The target is a DUF1330 domain-containing protein from Spongiibacteraceae.

Target sequence: MKHYIFAKLNFTEFDWIKSYQENVPDIIEQAGGKILARTHKTEVSEGSCDQPHVILLVEFPSKKSADDFYTSEEYRPYLEARLAGSVSEIHSFAGEDSVGTSS

Starting minibinder: GVEDLPADALKMAKEFNKELKEVIKEVVREEGADQARKQFGAFMFQYLEFLEAAGIKQLSSKEIEEAVKKVLDEAIKEVQ

Here is the predicted structure of the unmutated complex.
Amino acid sequence: MKHYIFAKLNFTEFDWIKSYQENVPDIIEQAGGKILARTHKTEVSEGSCDQPHVILLVEFPSKKSADDFYTSEEYRPYLEARLAGSVSEIHSFAGEDSVGTSS
Amino acid sequence: GVEDLPADALKMAKEFNKELKEVIKEVVREEGADQARKQFGAFMFQYLEFLEAAGIKQLSSKEIEEAVKKVLDEAIKEVQ
């Protein structure tokens, strides 16, 4: 089952972003991931929340491949830089309709 | 700095700075200078995407940050 990582990114430091953008897309691709969206062109359609700096949506072929990416040694220095240099909201979920499914 | 880029890269960067300035000026006019400042990270990301697309690799992270800050400050000043 496809698995998705959705992130609302808000940068607080900037010196890490160039290296991150140069390297992390290949790390995602090596894990079988596909960037579906990476955009600063976002709109707040409802609510009073602040506009994020960037929205990211990544599709993985499985939860395992997403977990393998996130916990990989190759990603780890980039993960640490992002955690230190941003205040972001990240959600992951399976590509399913879990509320419309009858069992 | 940006002014030290090779001629072709400098031309592209100057055109992009002009375009980015107009984007920022619209934010300042519609939402105010404080909101434009809050969006600095979004403008940084835009600049980095431009540099990658243009194949420009000569700028350090600090030089990029200074370039975006300069464009932001100019945009705010021009709208006031």

Every structure and outcome here reflects how a prediction model sees the interface, and none comes from an experiment.

Mutant 1 makes three swaps in the binder's second helix: Q to L at position 39, M to L at position 44 and F to H at position 45. Q39 hydrogen-bonds to the backbone of target Q51, M44 rests on target F14, and F45 sits among target F11, Q21, R38, H40 and V54. The mutant ranks far worse and is dropped. It has no reliable predicted pose. Putting a smaller, polar ring in place of the well-surrounded F45 is a plausible cause, though the other swaps may contribute.

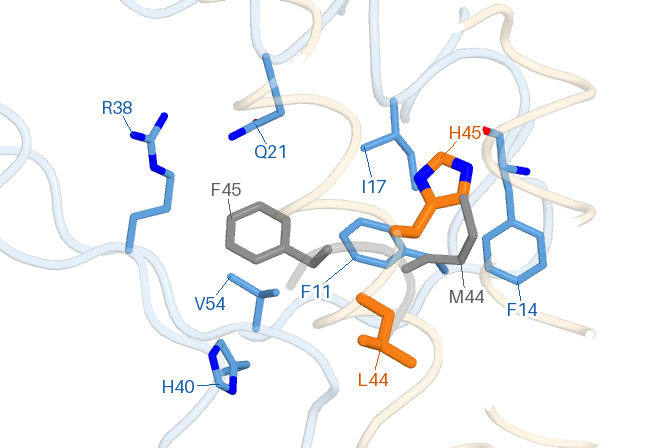
F to H at 45 and M to L at 44, laid onto the parent's pose near target F11, F14, R38 and V54, with old side chains gray, new ones orange and target residues blue. Dashes in these pictures mark polar contacts in a single prediction; the discussion ignores those that don't recur across predictions.

Mutant 2 swaps E to K at position 65, in the third helix, where E65 lies against target F14. It ranks worse, so the parent stays. K65 still touches F14, and the contacts leave the drop unexplained. The reversed charge may be less welcome near target K18.

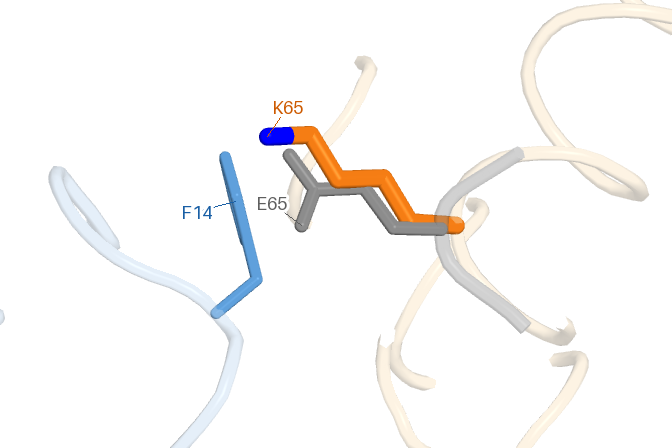
E to K at 65, beside target F14.

Mutant 3 changes Q to H at position 46, a second-helix residue that touches target H40. This design is expected to be a stronger binder and becomes the parent. H46 keeps the same partner, and its flat ring probably fits against the target's histidine better than a flexible amide does.

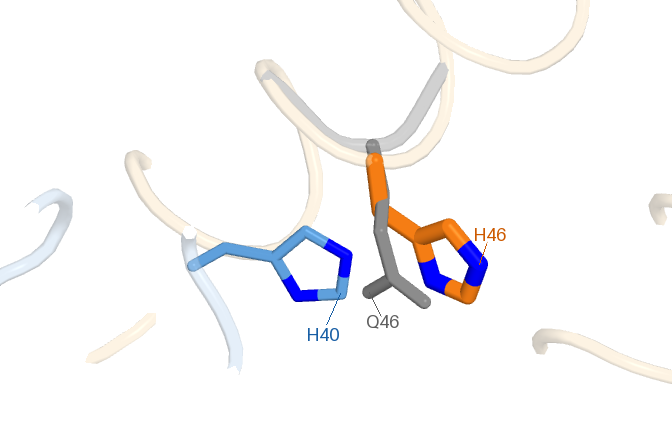
Q to H at 46, beside target H40.

Mutant 4 combines D to G at position 4, L to V at position 48 and E to L at position 52. L48 contacts target I17 and K18, while D4, in a loop, and E52, in the second helix, have no lasting contact. The mutant ranks better, and all three swaps carry forward. V48 touches target I17 and Q21, L52 reaches target Q21 and E22, and the backbones of binder K57 and L59 gain hydrogen bonds to target K18. G4 makes no steady contact. Replacing an acid near target E22 with a nonpolar side chain could explain the gain, but no swap is tested alone.

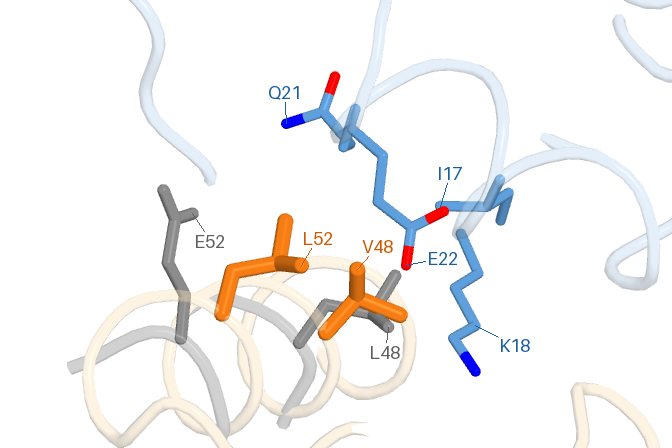
L to V at 48 and E to L at 52, with target I17, K18, Q21 and E22.

Mutant 5 swaps S to N at position 61, in the third helix. S61 sits against target D15 and hydrogen-bonds to its backbone. The ranking is about level, and the parent is kept. N61 preserves both interactions, suggesting that either small polar residue serves, although binder K57 loses its bond to target K18.

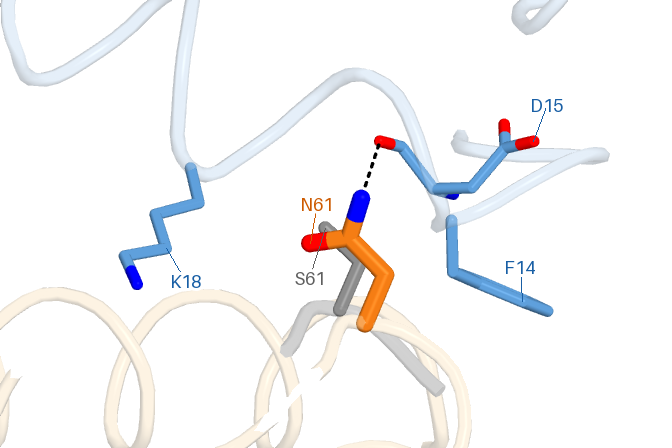
S to N at 61, with target F14, D15 and K18.

Mutant 6 changes V to E at position 23, in the first helix, where V23 has no regular contact with the target. It ranks better and takes over as the parent. E23 lies against target H40 and hydrogen-bonds to it, and binder E49 now packs against target Q21. A longer side chain that accepts a bond from histidine appears to outweigh two lost hydrogen bonds, from binder Q39 to target Q51 and binder K57 to target K18.

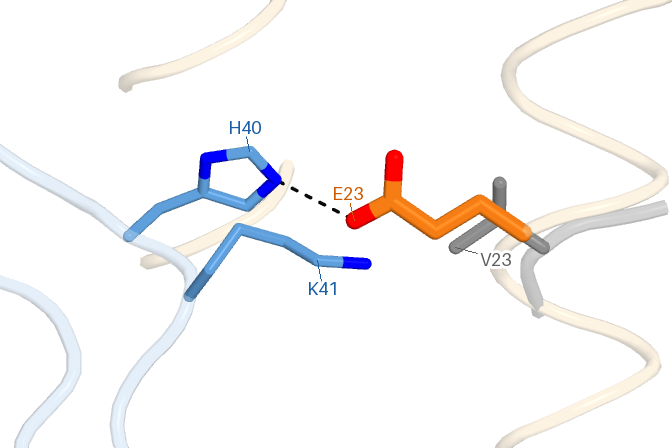
V to E at 23, with target H40 and K41.

Mutant 7 swaps F to Y at position 45. In this parent, F45 nestles among target F11, Q21, R38 and V54, and its backbone bonds to Q21. Predicted binding is essentially unchanged, so F45 stays. Y45 keeps all these contacts, and binder Q39 gains a bond to the backbone of target P52. The site seems to accommodate the hydroxyl without rewarding it.

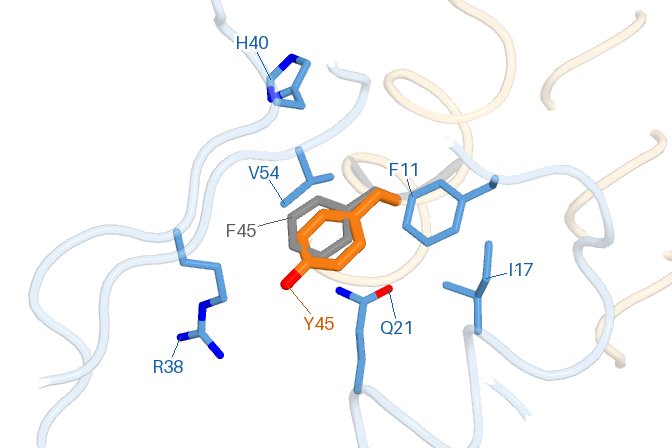
F to Y at 45, among target F11, Q21, R38 and V54.

Mutant 8 carries Q to H at position 35, G to L at position 41 and E to W at position 49, all in the second helix. Q35 hydrogen-bonds to target Q51, and G41 grazes target F11, F14 and H53. E49 packs against and hydrogen-bonds to target Q21, and forms a salt bridge with target R38. The result ranks far worse and is discarded. No dependable pose emerges. Added bulk at 41 or 49 and the loss of polar partners are all possible causes.

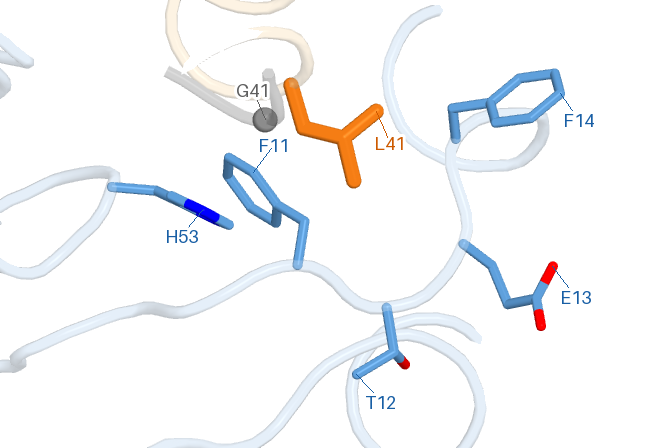
G to L at 41, near target F11, F14 and H53.

Mutant 9 has G to L at position 41, A to S at position 42 and E to L at position 49. G41 and E49 sit as just described, and A42 rests on target H53. A much weaker binder is predicted, and the parent stands. L41 presses on target F11, F14 and H53, and S42 bonds to the H53 backbone. L49 touches target R38 but loses the salt bridge and the bond to Q21. Target F14 gains binder V48 but loses F40 and E65, and binder S61 loses its hydrogen bond. Leucine may wedge the helix out of place, but mutants 8 and 9 both also remove E49, so the two effects cannot be separated.

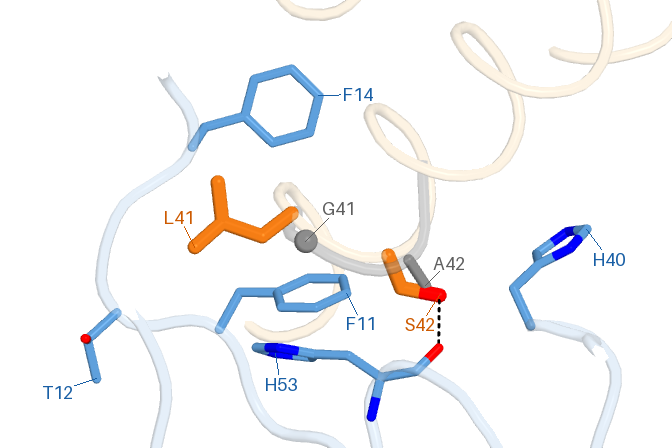
G to L at 41 and A to S at 42, with target F11, F14 and H53.

Mutant 10 brings Q to R at position 39, Q to E at position 58 and S to N at position 61. Q39 leans on target Q51, Q58 lies in a loop with no steady partner, and S61 holds target D15. It ranks about the same, and none of the swaps is kept. R39 hydrogen-bonds to target Q51 and the backbones of H40 and P52. N61 retains its hold, E58 finds no partner, and binder E65 leaves target F14. The extra bonds may do little more than replace bonds to water.

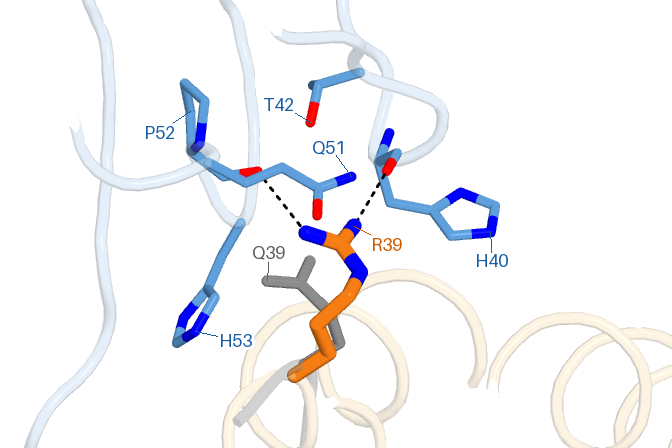
Q to R at 39, with target H40, Q51 and P52.

Mutant 11 makes Q to V at position 39, L to T at position 52 and S to E at position 61. The old residues contact target Q51, the Q21 and E22 pair, and D15, respectively. It ranks far worse and is set aside. V39 touches target Q51 and H53, T52 only brushes E22, and E61 stays beside D15 without the hydrogen bond. Binder L59 also loses its bond to target K18. Thinner packing at 52 and an acid facing an acid at 61 could both be costly.

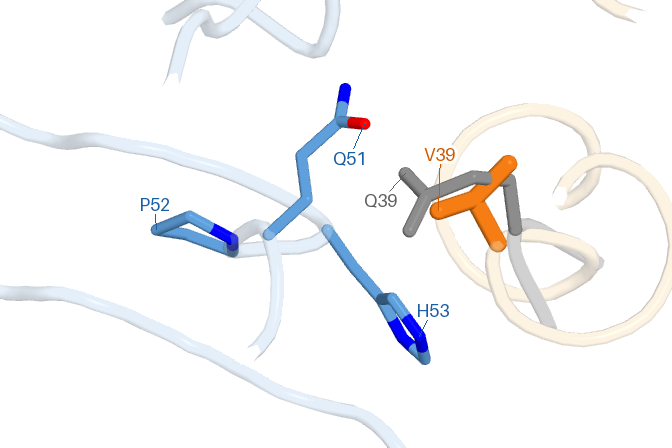
Q to V at 39, with target Q51, P52 and H53.

Mutant 12 swaps F to Y at position 43, V to L at position 48 and L to Q at position 52. F43 has no stable target contact, V48 touches target I17, K18 and Q21, and L52 covers target Q21 and E22. Expected binding is weaker, so the parent remains. Y43 still has no partner, L48 loses Q21, and Q52 scarcely reaches Q21 or E22. Binder E49 also lets go of Q21, and L59 of K18. Together with mutant 4, this suggests that V48 and L52 suit the target helix as a pair.

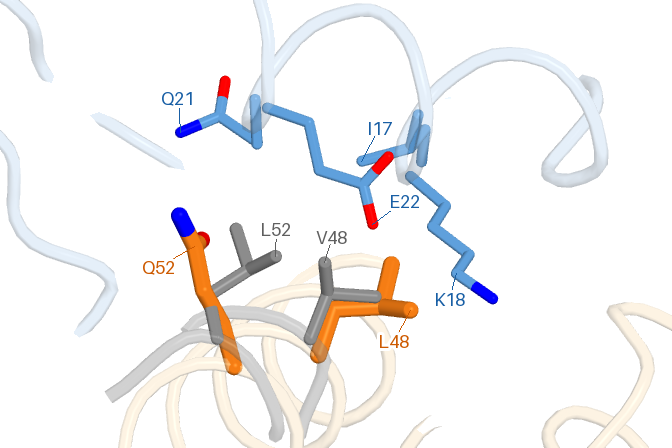
V to L at 48 and L to Q at 52, with target I17, K18, Q21 and E22.

Mutant 13 tries S to N at position 61 on the current parent, where S61 bonds to the backbone of target D15. The ranking barely moves, and serine stays. N61 keeps that bond, while binder Q39 gains one to target P52 and binder E65 slips off target F14. Asparagine again looks like an even trade.

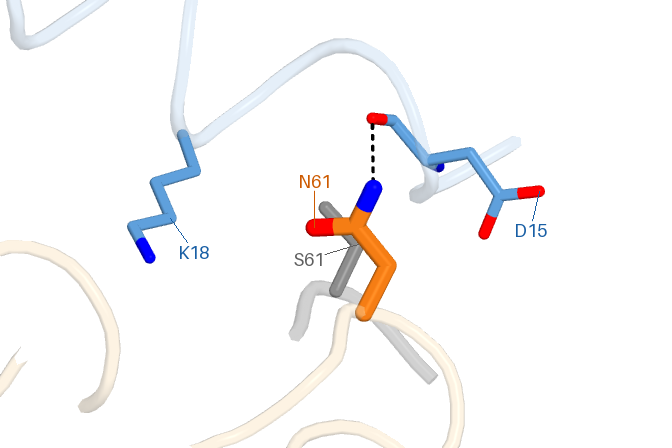
S to N at 61, with target D15 and K18.

Mutant 14 swaps S to G at position 61, removing the side chain that meets target D15. It ranks worse and is not kept. G61 has no lasting contact, and binder E49 stops packing against target Q21. The bond shared by serine and asparagine probably helps anchor the third helix, and glycine may also loosen that helix.

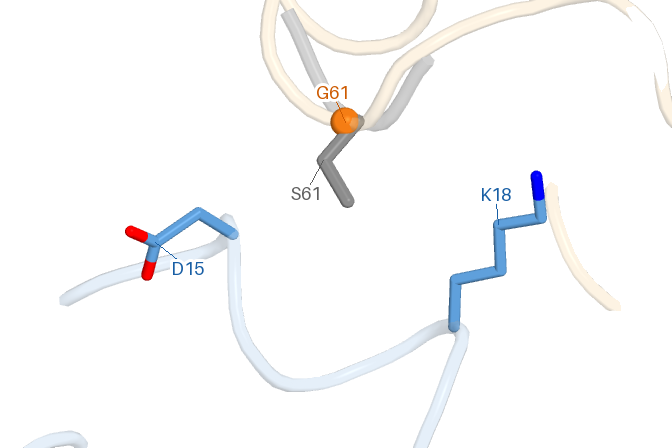
S to G at 61, with target D15 and K18.

Mutant 15 combines Q to N at position 39, V to Y at position 48 and L to Y at position 52. Q39 touches target Q51, while V48 and L52 together span target I17, K18, Q21 and E22. This one is expected to be a far weaker binder, leaving the parent in place. N39 only skims target Q51 and H53. Y48 gains a bond to the backbone of target F14, but both tyrosines lose Q21, as does binder E49, and binder L59 loses its bond to K18. Two large rings may hold the helices too far apart.

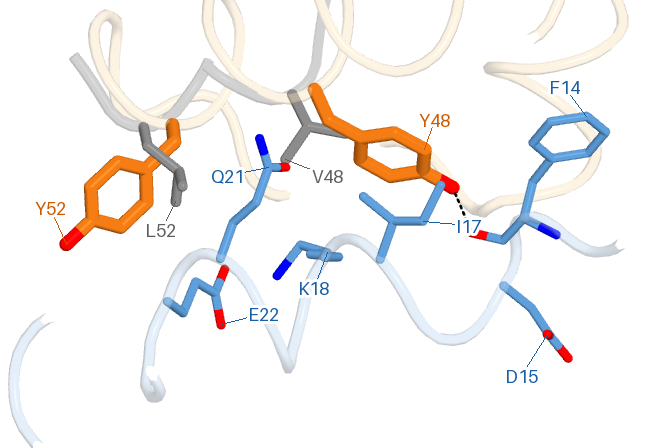
V to Y at 48 and L to Y at 52, with target F14, I17, K18, Q21 and E22.

Mutant 16 makes only Q to R at position 39, where Q39 rests on target Q51. It ranks on a par with the parent, which is retained. R39 bonds to target Q51 and the backbones of H40 and P52, while binder Q35 loses its bond to Q51. As in mutant 10, more hydrogen bonds at this position bring no clear benefit.

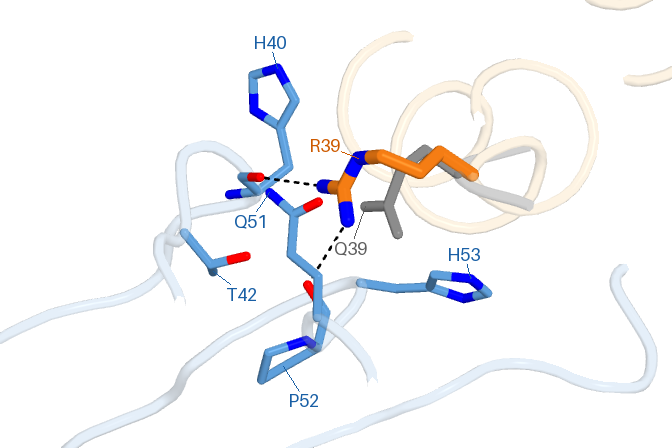
Q to R at 39, with target H40, Q51 and P52.

The best design is mutant 6, which ranks far better than the start and has a confidently predicted interface. It carries D to G at position 4, V to E at position 23, Q to H at position 46, L to V at position 48 and E to L at position 52.

Final sequence: GVEGLPADALKMAKEFNKELKEEIKEVVREEGADQARKQFGAFMFHYVEFLLAAGIKQLSSKEIEEAVKKVLDEAIKEVQ

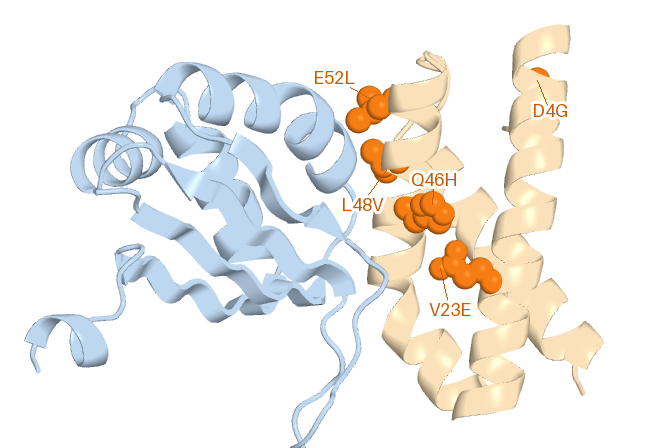
The final complex, with the target pale blue, the binder pale orange and side chains that differ from the start as orange spheres.

The predictions favor a binder whose second helix carries most of the interface. They keep an aromatic ring, F or Y, at position 45 among target F11, Q21, R38 and V54, with binder F40 and M44 against target F14. Target H40 is best served by H at 46 and E at 23. Along the target helix, the preferred pair is a compact V at 48 and a nonpolar L at 52, in designs that keep binder E49 bonded to target Q21 and R38 and the backbone of binder L59 bonded to target K18. Position 61 takes a small hydrogen-bonding residue, S or N, and position 39 accepts Q or R.

The predictions disfavor G at 61 and K at 65. On evidence from combined swaps only, they also argue against H at 45, bulk at 41, loss of the acid at 49, large rings at 48 and 52, polar residues at 52 and an acid facing target D15.